# Designing a minibinder against a PadR family transcriptional regulator

The target is a PadR family transcriptional regulator from Pseudomonadota.

Target sequence: MMRRMCRQHTQKHARRDDEWGMGRSPGRGRERLFEAGALRLVILHLLQERPRHGYEIIKAIQELTGGTYSPSPGVIYPSLTLLEEMGQVVISEQAGKKQYTLTTAGIQALTDQEEAIQRILHKLQGIGSKADARRLPELQRPMQNLKMALQLRLEKGDITPDILHKIVDALDQATITIERS

Starting minibinder: SEEFLEAAFAVFEILKEILLKRARRLGNKRMEKYVEERFKEAERLVRKNADDKDVYEAWYMFFLDLINQ

Folding the sequences together gives this model.
């Protein structure tokens, strides 16, 4: 059963996703990536490498996804507070900034969930690979032109089944060409 | 301090106005709502963590990244 089920389950699940800080905006795979347990595991993983300030954790997550995703501070800082309350990180002050350091309990949590963190890291790598294509300047203009052409055509209206099929066929042909490259 | 919060929120108003004007010019109501929600969240979190300038700096950089998109 969908969690709580039927249409109610979908609505309930959406309203309980505020840990993401995104609502239901365009971050598709990122929404699933940052469900309640996943974000905290990523934070623990990053702190295992070295102690970090909160902003450094945000930047490190951005780097893990190829530079196109940056979690908001509204998602990260509450998660850090929760980890500290759980005893999995400790806070010290260095140069007027809070620094977060992994505890023995935090290390144990990572060890207990090694398989989960590896799956999460693989998902992050996949997002980064998609982001690399977005960094190619030569692709930006054609993608914007495509988006604009679709928008203008849809605003014109009069999308008949024949016109829709032509649009779909054009997109399918581009996909075939890309796949053969 | 109250002086820090006053300065931080003054900067946020400038950044918010830039982003809202862009969203309105583009007719993008979804972006407009997103911007308003993020600045509400930023102000709440910065006020809650006024002794930690790292929180303000993280929000400042987040909004600059949005502007530069």
């Amino acid at each position: 059963m969908m969690r709580r089920m039927c249409r109610q389950h979908t609505q309930k699940h959406a309203r309980r996703d505020d840990e993401w800080g995104m609502g239901r905006s365009p971050g598709r795979g990122r929404e699933r990536l940052f469900e309640a347990g996943a974000l905290r595991l990523v934070i623990l993983h990053l702190l295992q490498e070295r102690p970090r300030h909160g902003y450094e954790i945000i930047k490190a997550i951005q780097e893990l996804t190829g530079g196109t995703y940056s979690p908001s501070p509204g998602v990260i800082y509450p998660s850090l507070t929760l980890l500290e309350e759980m005893g999995q990180v400790v806070i010290s002050e260095q140069a007027g900034k809070k620094q977060y350091t992994l505890t023995t309990a935090g290390i144990q949590a990572l060890t207990d969930q090694e398989e989960a963190i590896q799956r999460i890291l693989h998902k992050l790598q996949g997002i980064g690979s998609k982001a690399d294509a977005r960094r190619l300047p030569e692709l930006q203009r054609p993608m914007q032109n495509l988006k604009m052409a679709l928008q203008l055509r849809l605003e014109k209206g009069d999308i008949t089944p024949d016109i829709l099929h032509k649009i779909v066929d054009a997109l399918d042909q581009a996909t075939i060409t890309i796949e053969r490259s | 301090s109250e002086e820090f919060l006053e300065a931080a929120f003054a900067v946020f108003e400038i950044l918010k106005e830039i982003l809202l004007k862009r969203a309105r010019r583009l007719g993008n109501k979804r972006m407009e709502k997103y911007v308003e929600e993020r600045f509400k969240e930023a102000e709440r979190l910065v006020r809650k963590n006024a002794d930690d300038k790292d929180v303000y700096e993280a929000w400042y950089m987040f909004f600059l990244d949005l502007i530069n998109q």

All structures and effects on binding here are computed from a model of the interface, and none is measured.

## W59I

Versus the starting design, our first incumbent, W59I is predicted to bind far worse. W59, on the binder's third helix, lies against the target's P73 and G74, and with isoleucine the model cannot place the binder reliably. Proline and glycine offer a shallow surface that suits a broad, flat ring, and a short branched chain probably cannot cover it.

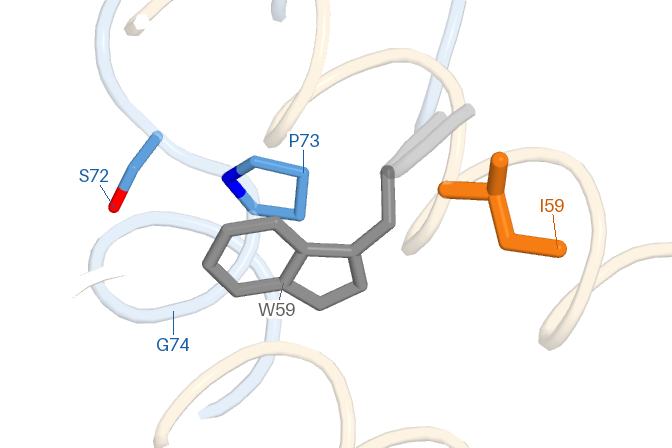
W59I beside the target's S72, P73 and G74, with the old side chain gray, the new one orange and target residues blue. Each close-up shows one of several predicted models, with close polar atoms joined by dashes; a bond that most other predictions lack is treated as absent in the text.

## R30M and D54Y

Grafting R30M and D54Y onto the incumbent loosens its predicted grip. Binder R30, on helix 2, has no lasting contact with the target. D54, on helix 3, hydrogen-bonds to the backbone of target G54 and Y55, and to Y77. Tyrosine is unlikely to reproduce that network, and the docking becomes uncertain, though the paired substitutions leave the blame unassigned.

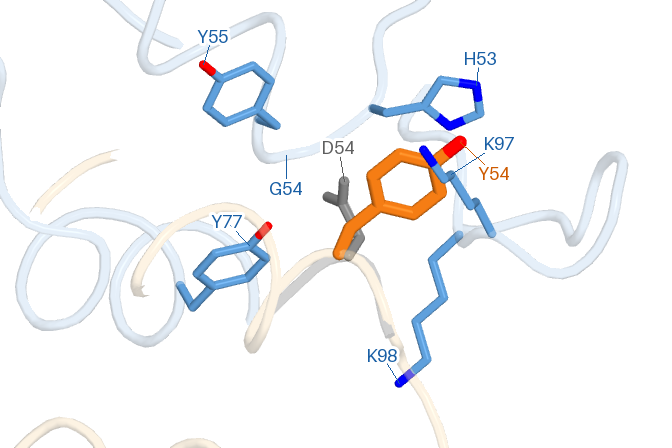
D54Y near the target's G54, Y55 and Y77.

## N49L and A58I

N49L and A58I together give much weaker predicted binding. The binder's loop residue N49 only grazes target K98, while A58 on helix 3 rests against P73. The new design has no dependable binding position. Isoleucine may crowd a space sized for a methyl group, but either substitution could contribute.

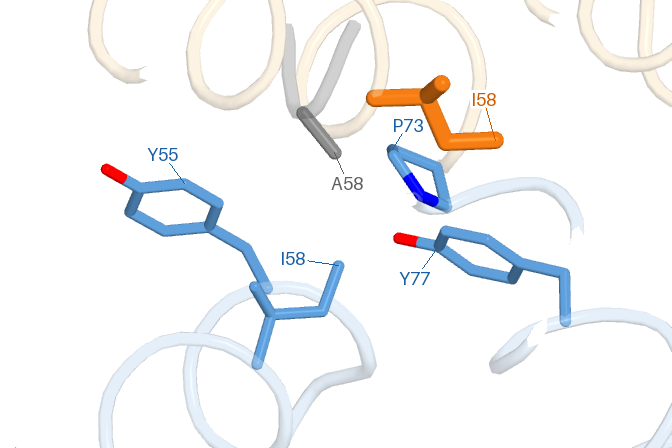
A58I among the target's Y55, I58, P73 and Y77.

## F62L

With F62L, computed binding comes out far weaker than for the incumbent. F62, a turn along the binder's helix from W59, covers the target's S72 and P73. With leucine, no clear docking emerges. Leucine is still hydrophobic, so the loss suggests that this patch needs the reach and flat face of an aromatic ring.

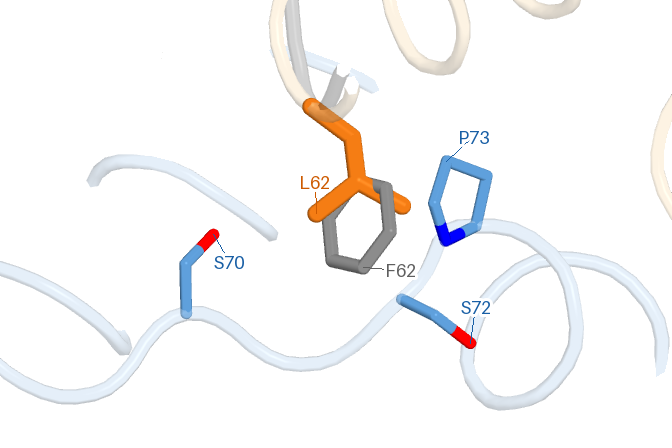
F62L next to the target's S70, S72 and P73.

## D54E and A58V

With D54E and A58V in place, the modelled binder falls well short of the incumbent. Its placement becomes unreliable, leaving no sign of D54's hydrogen bonds or A58's contact with target P73. Glutamate keeps the charge but carries it one carbon farther out, and valine adds branching close to the helix. Either could spoil a close fit.

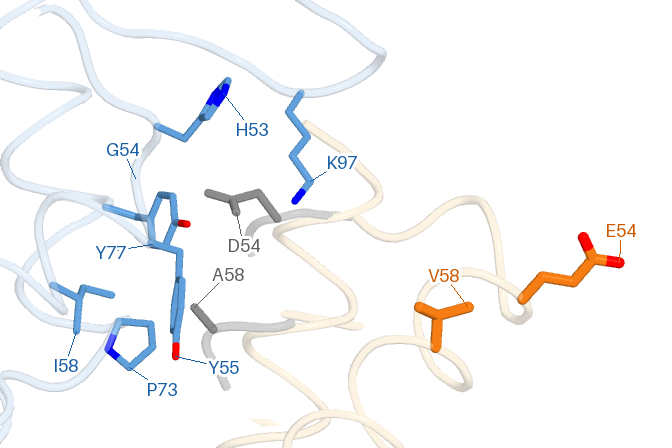
D54E and A58V near the target's G54, Y55, P73 and Y77.

## D54F

Compared with the incumbent, D54F is expected to bind worse. This time the binder's aspartate changes alone, and the model again cannot settle on a complex. Target G54 and Y55 begin a helix, where exposed backbone NH groups typically welcome a carboxylate. Phenylalanine's ring offers no comparable hydrogen bonds, which probably explains the loss.

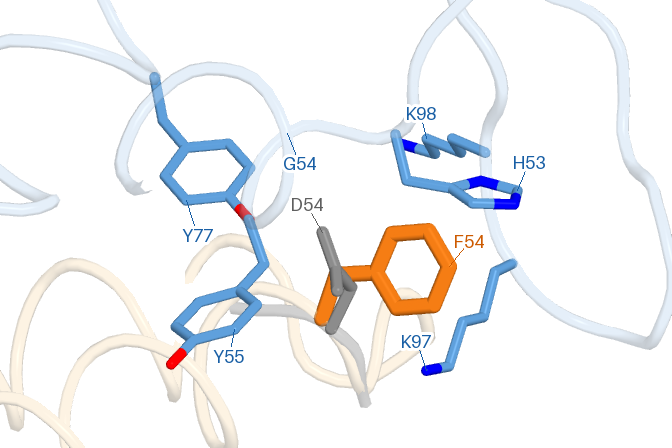
D54F beside the target's G54, Y55, Y77 and K97.

## D54W

Introducing D54W also weakens the predicted hold on the target. The aspartate's bonds to target G54, Y55 and Y77 give way to an uncertain docking. Tryptophan can donate a hydrogen bond, but backbone NH groups need an acceptor, so its bulky ring seems a poor replacement.

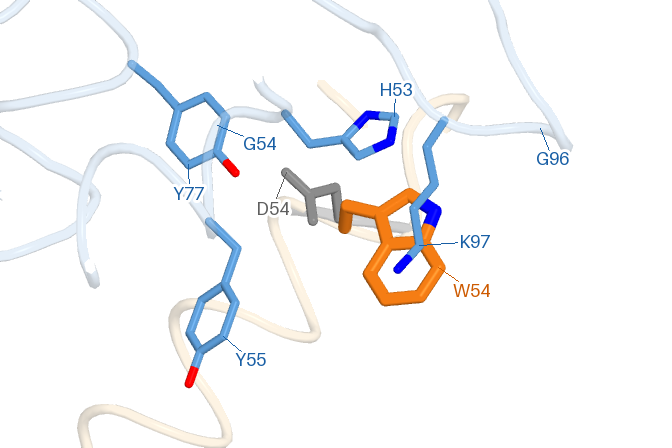
D54W near the target's G54, Y55, Y77 and K97.

## Y34S

Y34S makes the binder a weaker partner in the prediction. Y34, on helix 2, makes no consistent contact with the target, yet the serine design cannot be placed with confidence. The contacts do not explain this. Tyrosine may support the binder's own fold, which serine, small and a poor helix former, could unsettle.

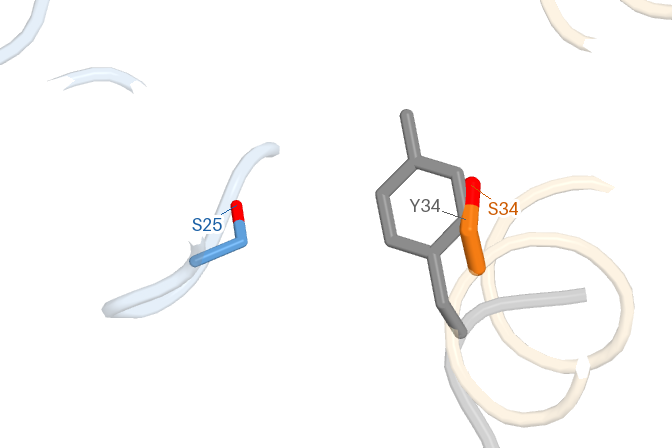
Y34S with the target's S25 nearby.

## R30K and A58I

With R30K and A58I, predicted binding drops far below the incumbent's. Lysine keeps the positive charge at a binder position with no regular target contact, while isoleucine enlarges the residue facing target P73. No reliable complex results. Every design that enlarges A58 has now fared much worse, which suggests crowding, although each also carries a second substitution.

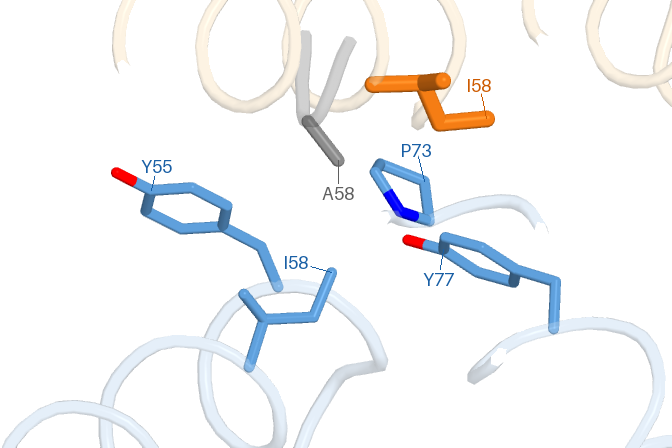
A58I facing the target's Y55, I58, P73 and Y77.

## E41D and F62N

Carrying E41D and F62N, the binder is predicted to underperform the incumbent. E41 on helix 2 touches target G74, and F62 covers S72 and P73. Both side chains get shorter, and the binder's position becomes doubtful. Losing the ring fits the F62L result, but the contacts do not show why this pair costs less.

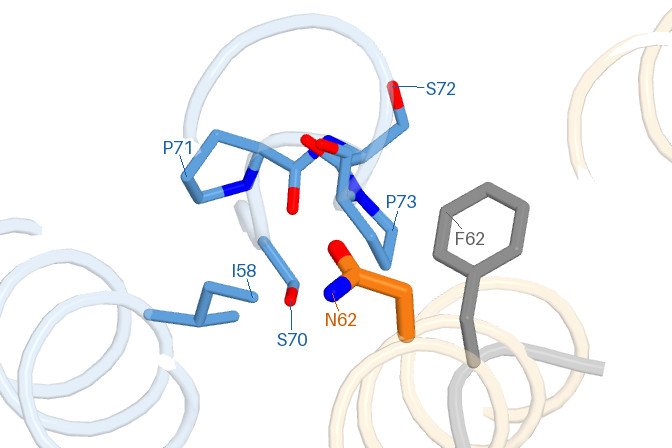
F62N beside the target's P71, S72 and P73.

## D54N

Against the incumbent, D54N is computed to bind far worse, and its docking is unresolved. Asparagine has nearly aspartate's shape, but it loses the charge and trades an acceptor oxygen for a donor NH2. The site at target G54, Y55 and Y77 therefore seems to need the carboxylate itself. Why this subtle change costs more than phenylalanine or tryptophan is unclear.

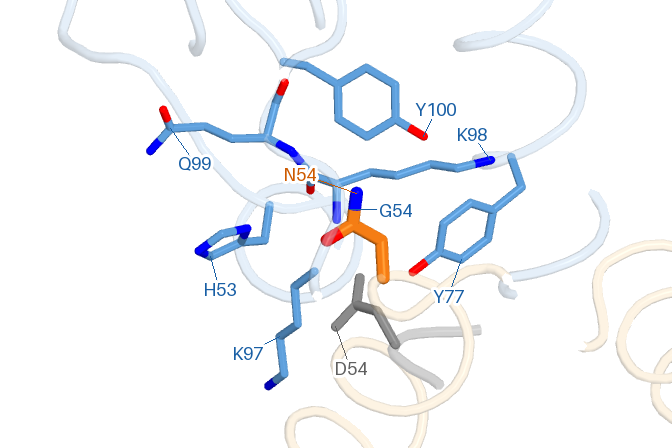
D54N near the target's G54, Y77, K97 and K98.

## F62Y

Adding F62Y greatly improves the predicted grip, and this design becomes the incumbent. Tyrosine covers target S72 and P73 as phenylalanine did, keeping the ring that leucine and asparagine lack. Its hydroxyl may suit this partly polar loop, although no hydrogen bond from it appears.

The binder also shifts. Its D52 now touches target K97 and hydrogen-bonds to the backbone of K98, and its K53 forms a backbone-to-backbone hydrogen bond with target G96. On helix 2, E41 and L45 lose their contacts with target G74 and Y77. The gain may come largely from this new seating.

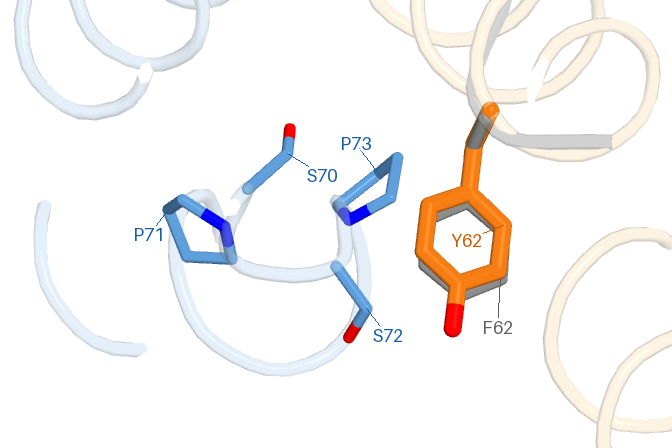
F62Y against the target's S70, P71, S72 and P73.

## K48L and M61H

K48L and M61H make the F62Y design bind better in the model, and both carry forward. Binder position 48, on helix 2, has no stable target contact as either lysine or leucine. On helix 3, H61 takes over methionine's contact with target Y55, and a shift brings binder E57 against that tyrosine too. Histidine's ring may pair well with an aromatic neighbour, but the two substitutions cannot be separated.

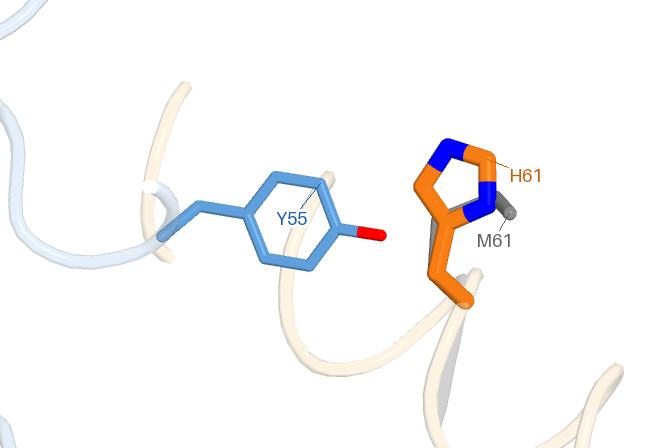
M61H next to the target's Y55.

## I14E

With I14E, predicted binding comes out about equal to the incumbent's, so the substitution is not kept. Neither side chain at this helix 1 position holds a contact with the target. The binder moves and its E41 meets target G74 again, with no clear benefit. The position apparently tolerates a charge in place of a hydrophobic group.

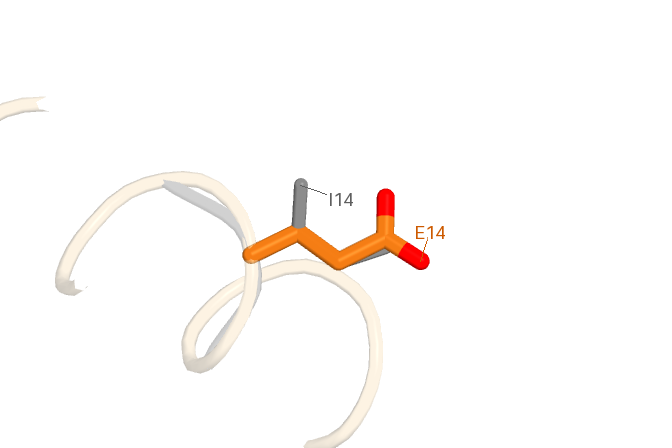
I14E, with no target residue close enough to be drawn.

## R38E and N49H

With R38E and N49H in place, the binder is predicted to outbind the incumbent, and both are kept. R38 on helix 2 has no persistent target contact, whereas E38 hydrogen-bonds to target S72 in a shifted complex. Glutamate is a good acceptor for a serine hydroxyl and may also suit this arginine-rich target. In the binder's loop, H49 brushes target T81 as well as the K98 that asparagine grazed. The new hydrogen bond is a plausible source of the gain, though neither substitution is tested alone.

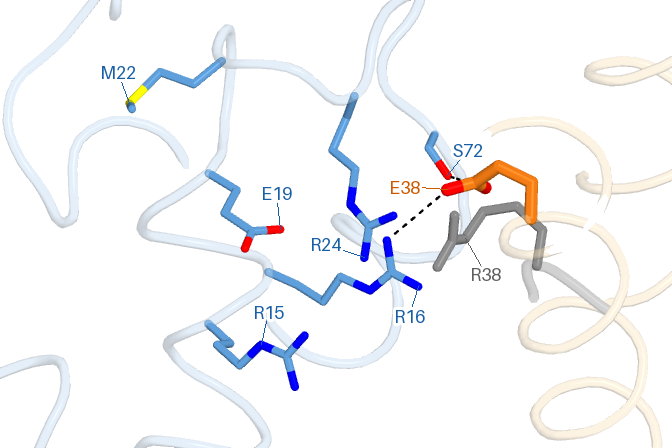
R38E with the target's S72 and the nearby R15, R16, E19, M22 and R24.

## The final design

The best design carries R38E, K48L, N49H, M61H and F62Y. It is predicted to bind far better than the starting design, and its interface is modelled with confidence.

Final sequence: SEEFLEAAFAVFEILKEILLKRARRLGNKRMEKYVEEEFKEAERLVRLHADDKDVYEAWYHYFLDLINQ

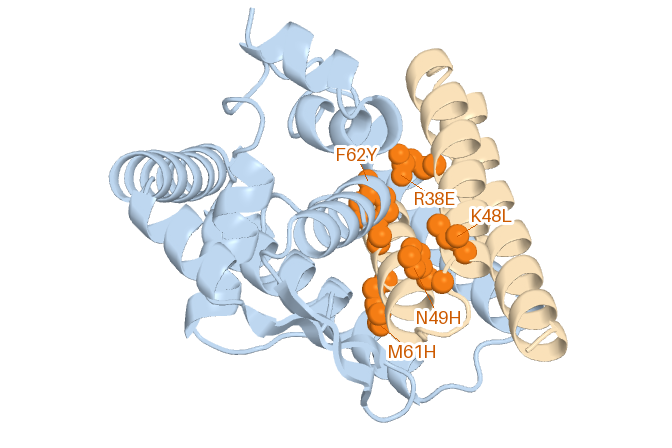
The final complex, with the target pale blue, the binder pale orange and side chains that differ from the start as orange spheres.

## What this target wants

The predictions favor an interface built on the binder's third helix. Position 54 needs aspartate, which hydrogen-bonds to target G54, Y55 and Y77. Positions 59 and 62 need broad aromatic rings: tryptophan over target P73 and G74, and preferably tyrosine over S72 and P73. Position 58 seems best left as alanine, tucked against target Y55, P73 and Y77, while binder V55 adds a hydrophobic contact with Y77.

Around that core, the model favors acidic side chains. Binder D51 and E57 form salt bridges with target K98 and K97, and D52 and K53 bond to the neighbouring target backbone. Glutamate at 38, reaching target S72, and histidine at 61, against target Y55, both look useful, though each arrives with a second substitution. Helix 1 also reaches the target in the final model, with I14 against L164 and R25 in a salt bridge with D172, but I14E's earlier neutral result argues against relying on position 14.

The predictions disfavor replacing D54, even with asparagine, removing the rings at 59 or 62, and probably adding bulk at 58. They also caution against shrinking Y34, which seems to matter despite having no lasting contact with the target.